Biochemist: Which surface of this cyanobacterial ferredoxin does the nanobody cover?
The target is: MNSSPIRQVFVCQHLTCSKDGAAKVLATLQQQKIVNVSIKACGCLGLCGSGPIVVVFPDNVYYWHVTPKKALAIIETHLLGNVEIPSMMHPRLHPN
The starting binder is: EVQLVESGGGLVQAGGSLRLSCVASGIDISYGPLAWYRQPPGNERDWVATIIYEETFDADSVKGRFTVSRDNAKNTLYLQMNSLEPEDTATYYCWDHLNRIWGQGTLVTVSS

A model of the two together, with the target as the first chain:
Amino acid sequence: MNSSPIRQVFVCQHLTCSKDGAAKVLATLQQQKIVNVSIKACGCLGLCGSGPIVVVFPDNVYYWHVTPKKALAIIETHLLGNVEIPSMMHPRLHPN
Amino acid sequence: EVQLVESGGGLVQAGGSLRLSCVASGIDISYGPLAWYRQPPGNERDWVATIIYEETFDADSVKGRFTVSRDNAKNTLYLQMNSLEPEDTATYYCWDHLNRIWGQGTLVTVSS
Repeated sequence: MNSSPIRQVFVCQHLTCSKDGAAKVLATLQQQKIVNVSIKACGCLGLCGSGPIVVVFPDNVYYWHVTPKKALAIIETHLLGNVEIPSMMHPRLHPN
Repeated sequence: EVQLVESGGGLVQAGGSLRLSCVASGIDISYGPLAWYRQPPGNERDWVATIIYEETFDADSVKGRFTVSRDNAKNTLYLQMNSLEPEDTATYYCWDHLNRIWGQGTLVTVSS
């Protein structure tokens, strides 16, 4: 009955991250095929010190310092469960 | 005093092109996420494209046809729309993520 929302997810590499960090996050997200969700790499967003960033559109949510464990949480809670994870959001891009 | 003002909308035939502008005042839009959204008549608002720093992202529905860009010197966000289709008919809004401000919108009507 409910159609899953169409989402485009990007794993963005930051020049200050470890060279393997974003690749592992991308691989983790891509292990599970999720209906109506595409997952791609993107380049540097100019946000120094933020680690791998995962961006979810159209939700307009930016997660930071994403690890493979956090990527699994994004899959379970946000992408499958349709609930954002405020504790993992980038504080400069989600000021409150 | 903080505003986003869209312009450039209008009536265009299918296959045509339009360029939308979003001029910001009272804020500096140089690096934060800026986006275009659209609301077709009678429907919910859909994401179209986002620019952060020098990276751009676009919805699959407009990929290859629409290009978002920013001119920091003019404090202006642009949307170049090519190969327009009747389904692109909507009110187009710019969005400043950091300040949580919408523009007032500009109507684009694509006729067949």

Structural biologist: A patch of strands bearing the target's Q8, F10, F57, N60 and Y62, flanked by loops around L45 and L93. Every structure and outcome here is a prediction, with no measured affinity behind it. Numbering runs sequentially along each chain, without an antibody scheme.

Biochemist: In the binder's CDR2, I52 rests on the target's L45 and Y62, while E55 lies against G43 and L45 and hydrogen-bonds to the G43 backbone. Is I52F with E55R likely to strengthen binding?

Structural biologist: Yes, likely, and this mutant becomes the running best. F52 touches the target's L45, L47 and L93, and R55 shifts the hydrogen bond to the C44 backbone. A broad ring plausibly suits those leucines, though either change could be responsible.

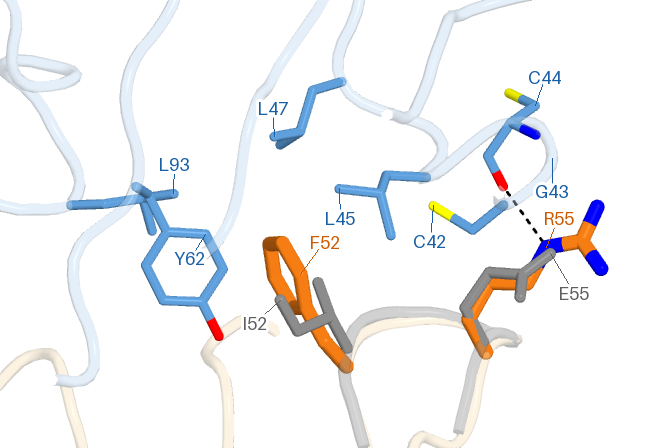
I52F and E55R near the target's C44, L45, L47 and L93, with old side chains gray, new ones orange and target residues blue. Only one of the repeated predictions is pictured each time, with dashes for its possible hydrogen bonds; the text counts only contacts that most of the models share.

Biochemist: Also in CDR2, Y53 now grazes the target's L45, and D58 hydrogen-bonds to Q8 through its backbone. How does Y53H with D58V compare with the running best?

Structural biologist: It is predicted to outperform it, so both changes stay. H53 hydrogen-bonds to the target's L45 backbone, while V58 only brushes Q8. The new bond may help anchor that loop, but its share is uncertain.

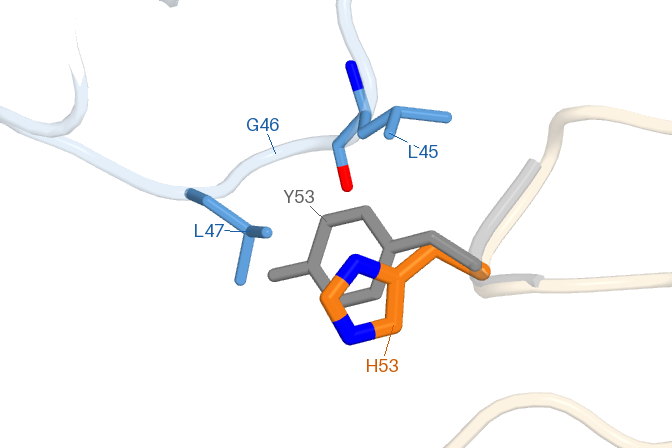
Y53H beside the target's L45, G46 and L47.

Biochemist: The binder's F52 sits among the target's leucines, and R100 in CDR3 hydrogen-bonds to the target's H94. Does F52L with R100E retain less affinity?

Structural biologist: Yes, far less in the prediction, so it is dropped. The binder docks differently, with L52 on the target's V55, F57 and Y62, and E100 without a steady partner. Losing the ring, reversing the charge or both may unseat it.

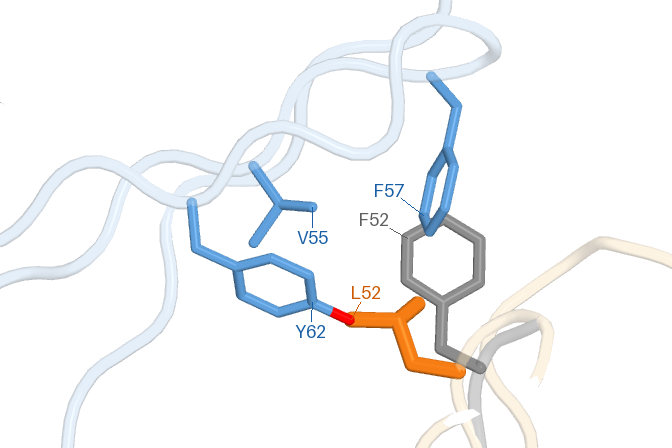
F52L near the target's V55, F57 and Y62, with the old binder laid onto the new pose.

Biochemist: The binder's V58 brushes the target's Q8, L98 in CDR3 leans on L93, and R100 bonds to H94. Do V58Y, L98Q and R100K sacrifice binding strength?

Structural biologist: Yes, the predicted loss is large, and none is kept. No reliable binding arrangement emerges, so there are no new contacts to explain it or single out a change.

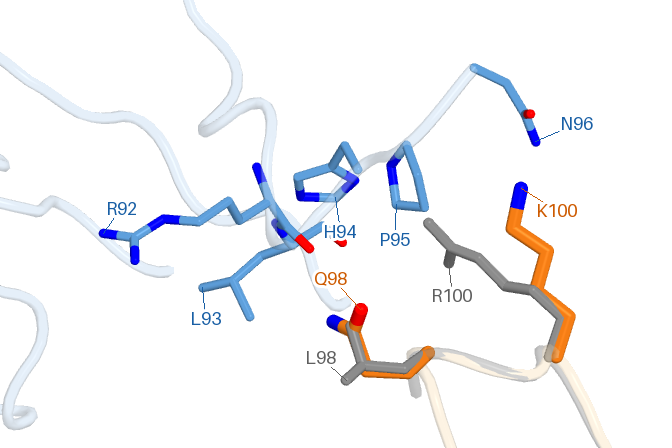
L98Q and R100K near the target's L93 and H94, laid onto the earlier pose.

Biochemist: The binder's F57, in CDR2, nestles against the target's F10, C12, C42, L45 and F57. H97, in CDR3, touches N60, Y62 and L93, hydrogen-bonding to N60 and the L93 backbone. Which binds more tightly, F57L with H97I or the running best?

Structural biologist: The running best, by a wide predicted margin. The mutant reorients, putting L57 on the target's L47, R92 and L93, and I97 along G43 to L45. Leucine probably underfills the ring's hydrophobic site, and isoleucine's side chain cannot make histidine's hydrogen bonds.

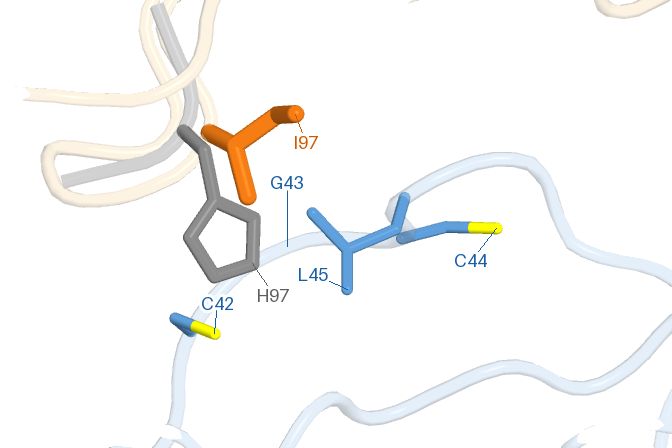
H97I near the target's G43, C44 and L45, with the old binder laid onto the new pose.

Biochemist: Would F52I, F57Y and R100G hurt binding? They replace both of the binder's CDR2 phenylalanines on the target's hydrophobic patches, and its link to the target's H94.

Structural biologist: Yes, they are predicted to hurt badly and are discarded. The model finds no convincing placement. A tyrosine hydroxyl may be unwelcome in a nonpolar site, but two other changes confound that reading.

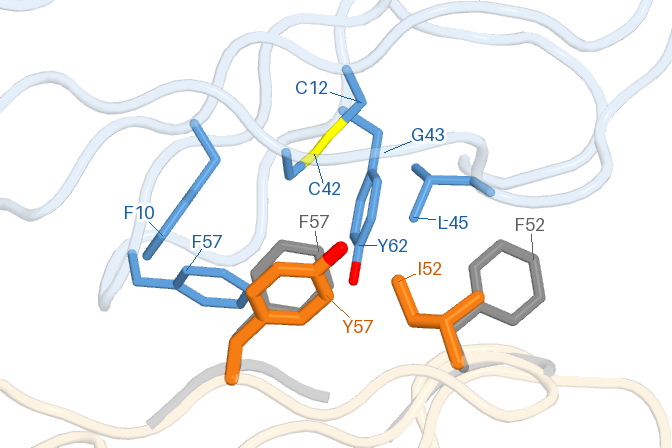
F57Y and F52I near the target's F10, L45, F57 and Y62, laid onto the earlier pose.

Biochemist: T50 in CDR2 touches the target's F57, V58 brushes Q8, and H97 spans N60, Y62 and L93. Are T50E, V58Y and H97N likely to strengthen binding?

Structural biologist: Yes, likely, and this is the new running best. E50 still touches the target's F57 and hydrogen-bonds to N60 and Y62. N97 bonds to N60's side chain and backbone, and Y58's backbone bonds to Q8. The binder's F52 also gains the target's Y62 and L98 gains P95, while P33 loses L93 and D60 loses packing against Q8. I suspect the richer polar network helps, though no change is isolated.

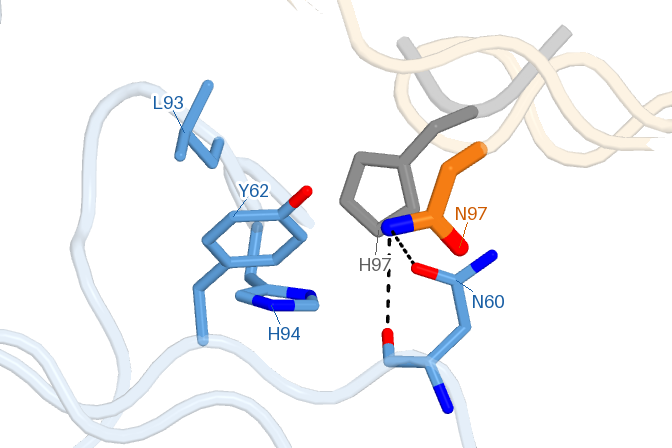
H97N near the target's N60, Y62, L93 and H94.

Biochemist: P33 in CDR1 rests on the target's Y62, and the binder's L98 on L93 and P95. How does P33A with L98Q compare with the running best?

Structural biologist: Its predicted affinity falls short, so it is set aside. A33 still touches the target's Y62, while Q98 trades its packing for a hydrogen bond to the R92 backbone. Lost proline rigidity or lost nonpolar contact could explain it.

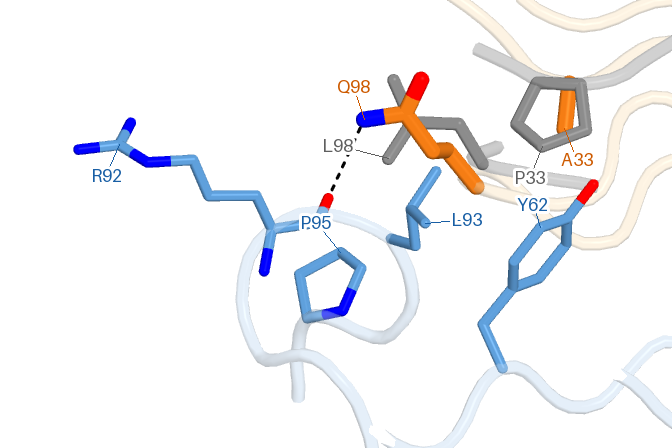
P33A and L98Q near the target's Y62, R92, L93 and P95.

Biochemist: G32 and L34 in CDR1 have no steady contact with the target. Does G32N with L34M retain less affinity?

Structural biologist: No, it is expected to retain about the same, and the running best stands. Neither new residue engages the target, which probably explains the tolerance, although the binder's P33 regains the target's L93.

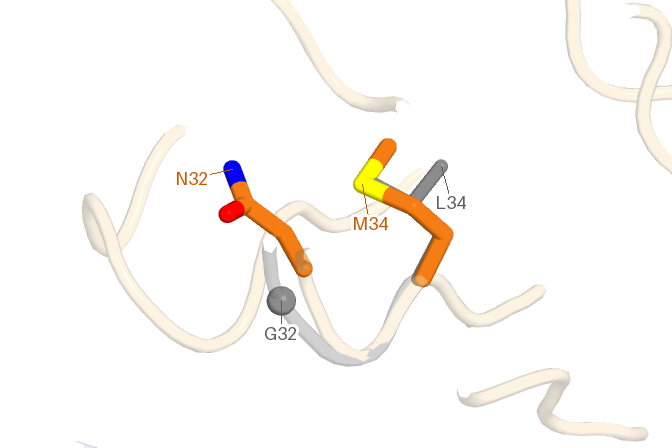
G32N and L34M, with no target residue close enough to draw.

Biochemist: The binder's P33 touches the target's Y62, while G32 and, by now, R100 lack steady partners. Do G32N, P33A and R100K sacrifice binding strength?

Structural biologist: Yes, predicted strength drops, and they are not kept. A33 stays on the target's Y62, N32 remains free and K100 skims H94. The binder's F52 loses Y62, and H53 its bond to L45. Both P33A mutants have fared worse, hinting that proline helps position the binding loops.

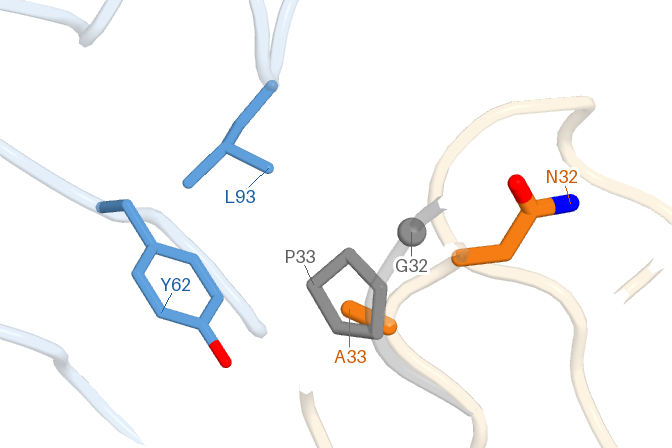
P33A and G32N near the target's Y62 and L93.

Biochemist: Y31 in CDR1 has no steady partner, and the binder's L98 lies on the target's L93 and P95. Which binds more tightly, Y31H with L98Q or the running best?

Structural biologist: Neither; they look equivalent in the prediction, so nothing is adopted. H31 stays free, while Q98 keeps both contacts and bonds to the target's R92 backbone. Glutamine can apparently serve here, which casts more suspicion on P33A.

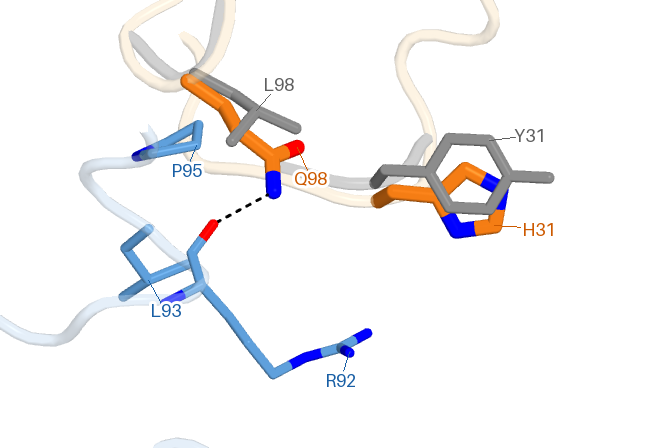
L98Q and Y31H, with the target's R92, L93 and P95.

Biochemist: A35 in CDR1 just reaches the target's N60, and the binder's F52 contacts L45, L47, Y62 and L93. Would A35Q with F52V hurt binding?

Structural biologist: Yes, it is predicted to hurt greatly and is rejected. The pose shifts, with Q35 bonding to the target's C44 backbone and V52 touching only Y62 and L93. Valine is probably too short to bridge both loops, and glutamine may crowd the original fit.

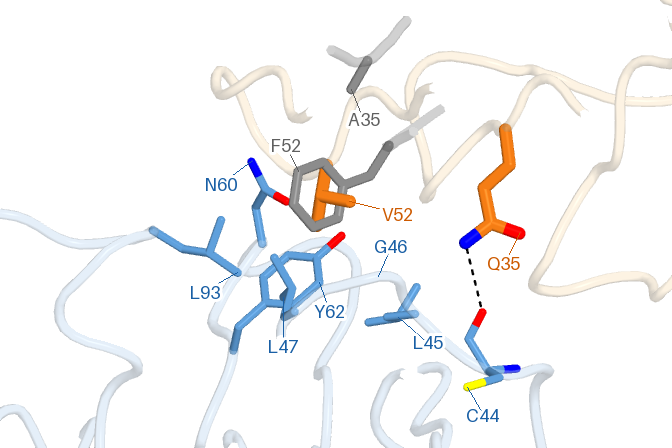
A35Q and F52V near the target's C44, L45, Y62 and L93.

Biochemist: Beside the binder's F52 on the leucines, R55 lies along the target's G43 and L45. Is F52M with R55D likely to strengthen binding?

Structural biologist: No, it probably weakens it greatly, and we leave it. No trustworthy complex is predicted. Methionine lacks the flat ring and aspartate lacks arginine's reach. Charge alone is a doubtful explanation, since the starting binder docked with glutamate there.

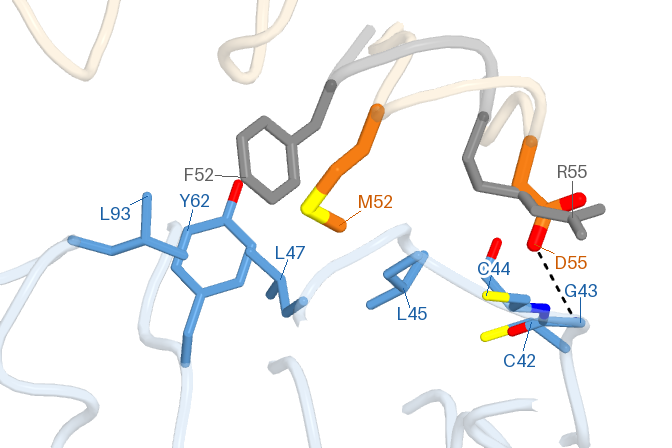
F52M and R55D near the target's G43, L45, L47 and Y62.

Biochemist: W95, at the base of CDR3, lightly touches the target's N60. How does W95Y, together with F52R at the leucine patch, compare with the running best?

Structural biologist: It falls far short in the prediction, with no dependable pose, and is dropped. Burying a charge among leucines would probably be costly, though W95Y may contribute.

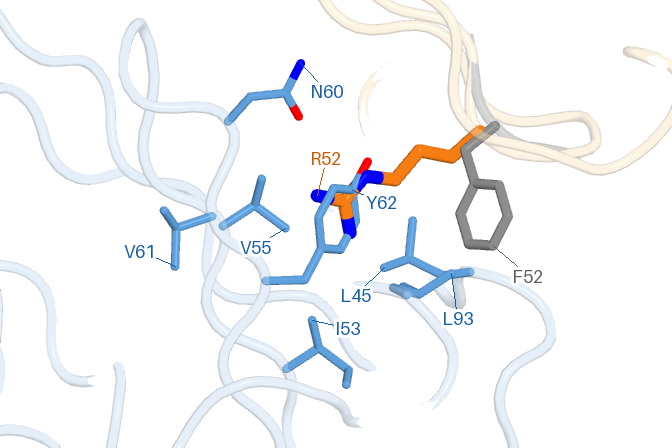
F52R near the target's L45, Y62 and L93, laid onto the earlier pose.

Biochemist: The binder's F57 fills the site by the target's F10, and N97 bonds to the target's N60. Does F57V with N97Q retain less affinity?

Structural biologist: Yes, far less is predicted, so both are abandoned. The docking is too uncertain to give contacts. Valine may leave a cavity, and the longer glutamine may overshoot its partner.

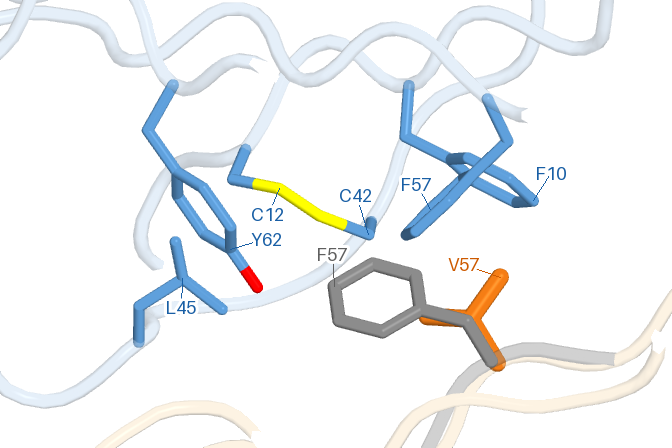
F57V near the target's F10, C12, C42, L45 and F57, laid onto the earlier pose.

Biochemist: The binder's H53 bonds to the target's L45 backbone, and N97 to N60. Does H53A with N97S sacrifice binding strength?

Structural biologist: Yes, heavily in the prediction, and the running best remains. No pose is convincing. Alanine's side chain cannot hydrogen-bond and serine may not reach, so two anchors could be lost together.

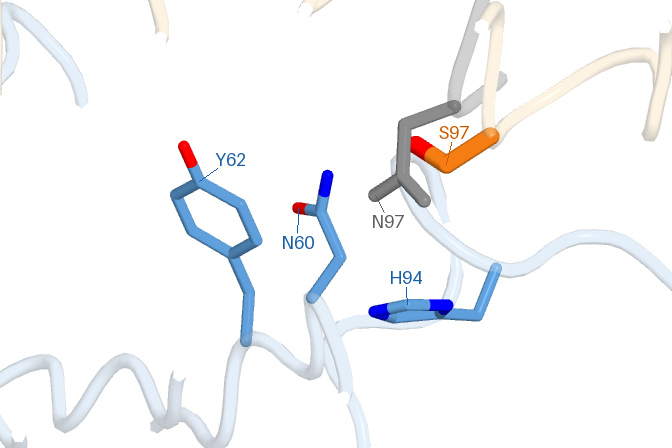
N97S near the target's N60, Y62 and H94, laid onto the earlier pose.

Biochemist: The binder's E50 touches the target's F57 and Y62 and bonds to N60 and Y62, while F52 spans Y62 and three leucines. Which binds more tightly, E50D with F52L or the running best?

Structural biologist: The running best is predicted to, and it stays. D50 keeps both hydrogen bonds but stops packing against the target's Y62, and L52 reaches only L45 and Y62. The binder's N97 loses a bond to N60, though P33 regains L93. The smaller side chains seem to fit less fully.

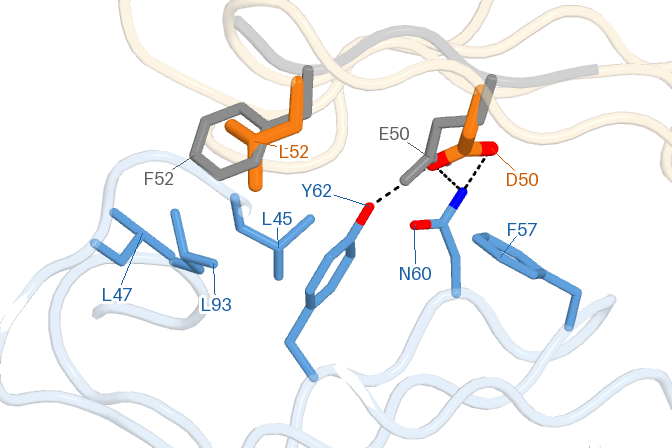
E50D and F52L near the target's L45, F57, N60 and Y62.

Biochemist: Which design is best overall?

Structural biologist: The seventh mutant, carrying T50E, I52F, Y53H, E55R, D58Y and H97N. It is predicted to bind far better than the start, with a confidently modelled interface.
Its sequence is: EVQLVESGGGLVQAGGSLRLSCVASGIDISYGPLAWYRQPPGNERDWVAEIFHERTFYADSVKGRFTVSRDNAKNTLYLQMNSLEPEDTATYYCWDNLNRIWGQGTLVTVSS

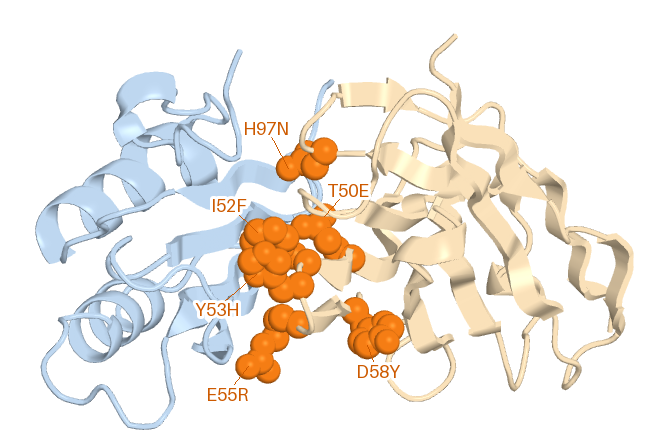
The final complex, with the target pale blue, the binder pale orange and side chains that differ from the start as orange spheres.

Biochemist: What does this target want from a binder?

Structural biologist: The predictions favor two phenylalanines in the binder: F52 across the target's L45, L47, Y62 and L93, and F57 in the site around F10. They favor polar side chains of the right length, with E50 bonding to the target's N60 and Y62, N97 to N60, and H53 to the L45 backbone, plus a long R55 alongside that loop. The binder's framework helps too: W47 rests on the target's Q8, F57 and P58, Y37 bonds to P58 and N60, and D60 forms a salt bridge with K40.

Binder positions 31, 32, 34 and 98 look more tolerant. Since changes always came in groups, individual roles remain inferences, but the predictions argue against replacing either phenylalanine, resizing the polar anchors or giving up P33.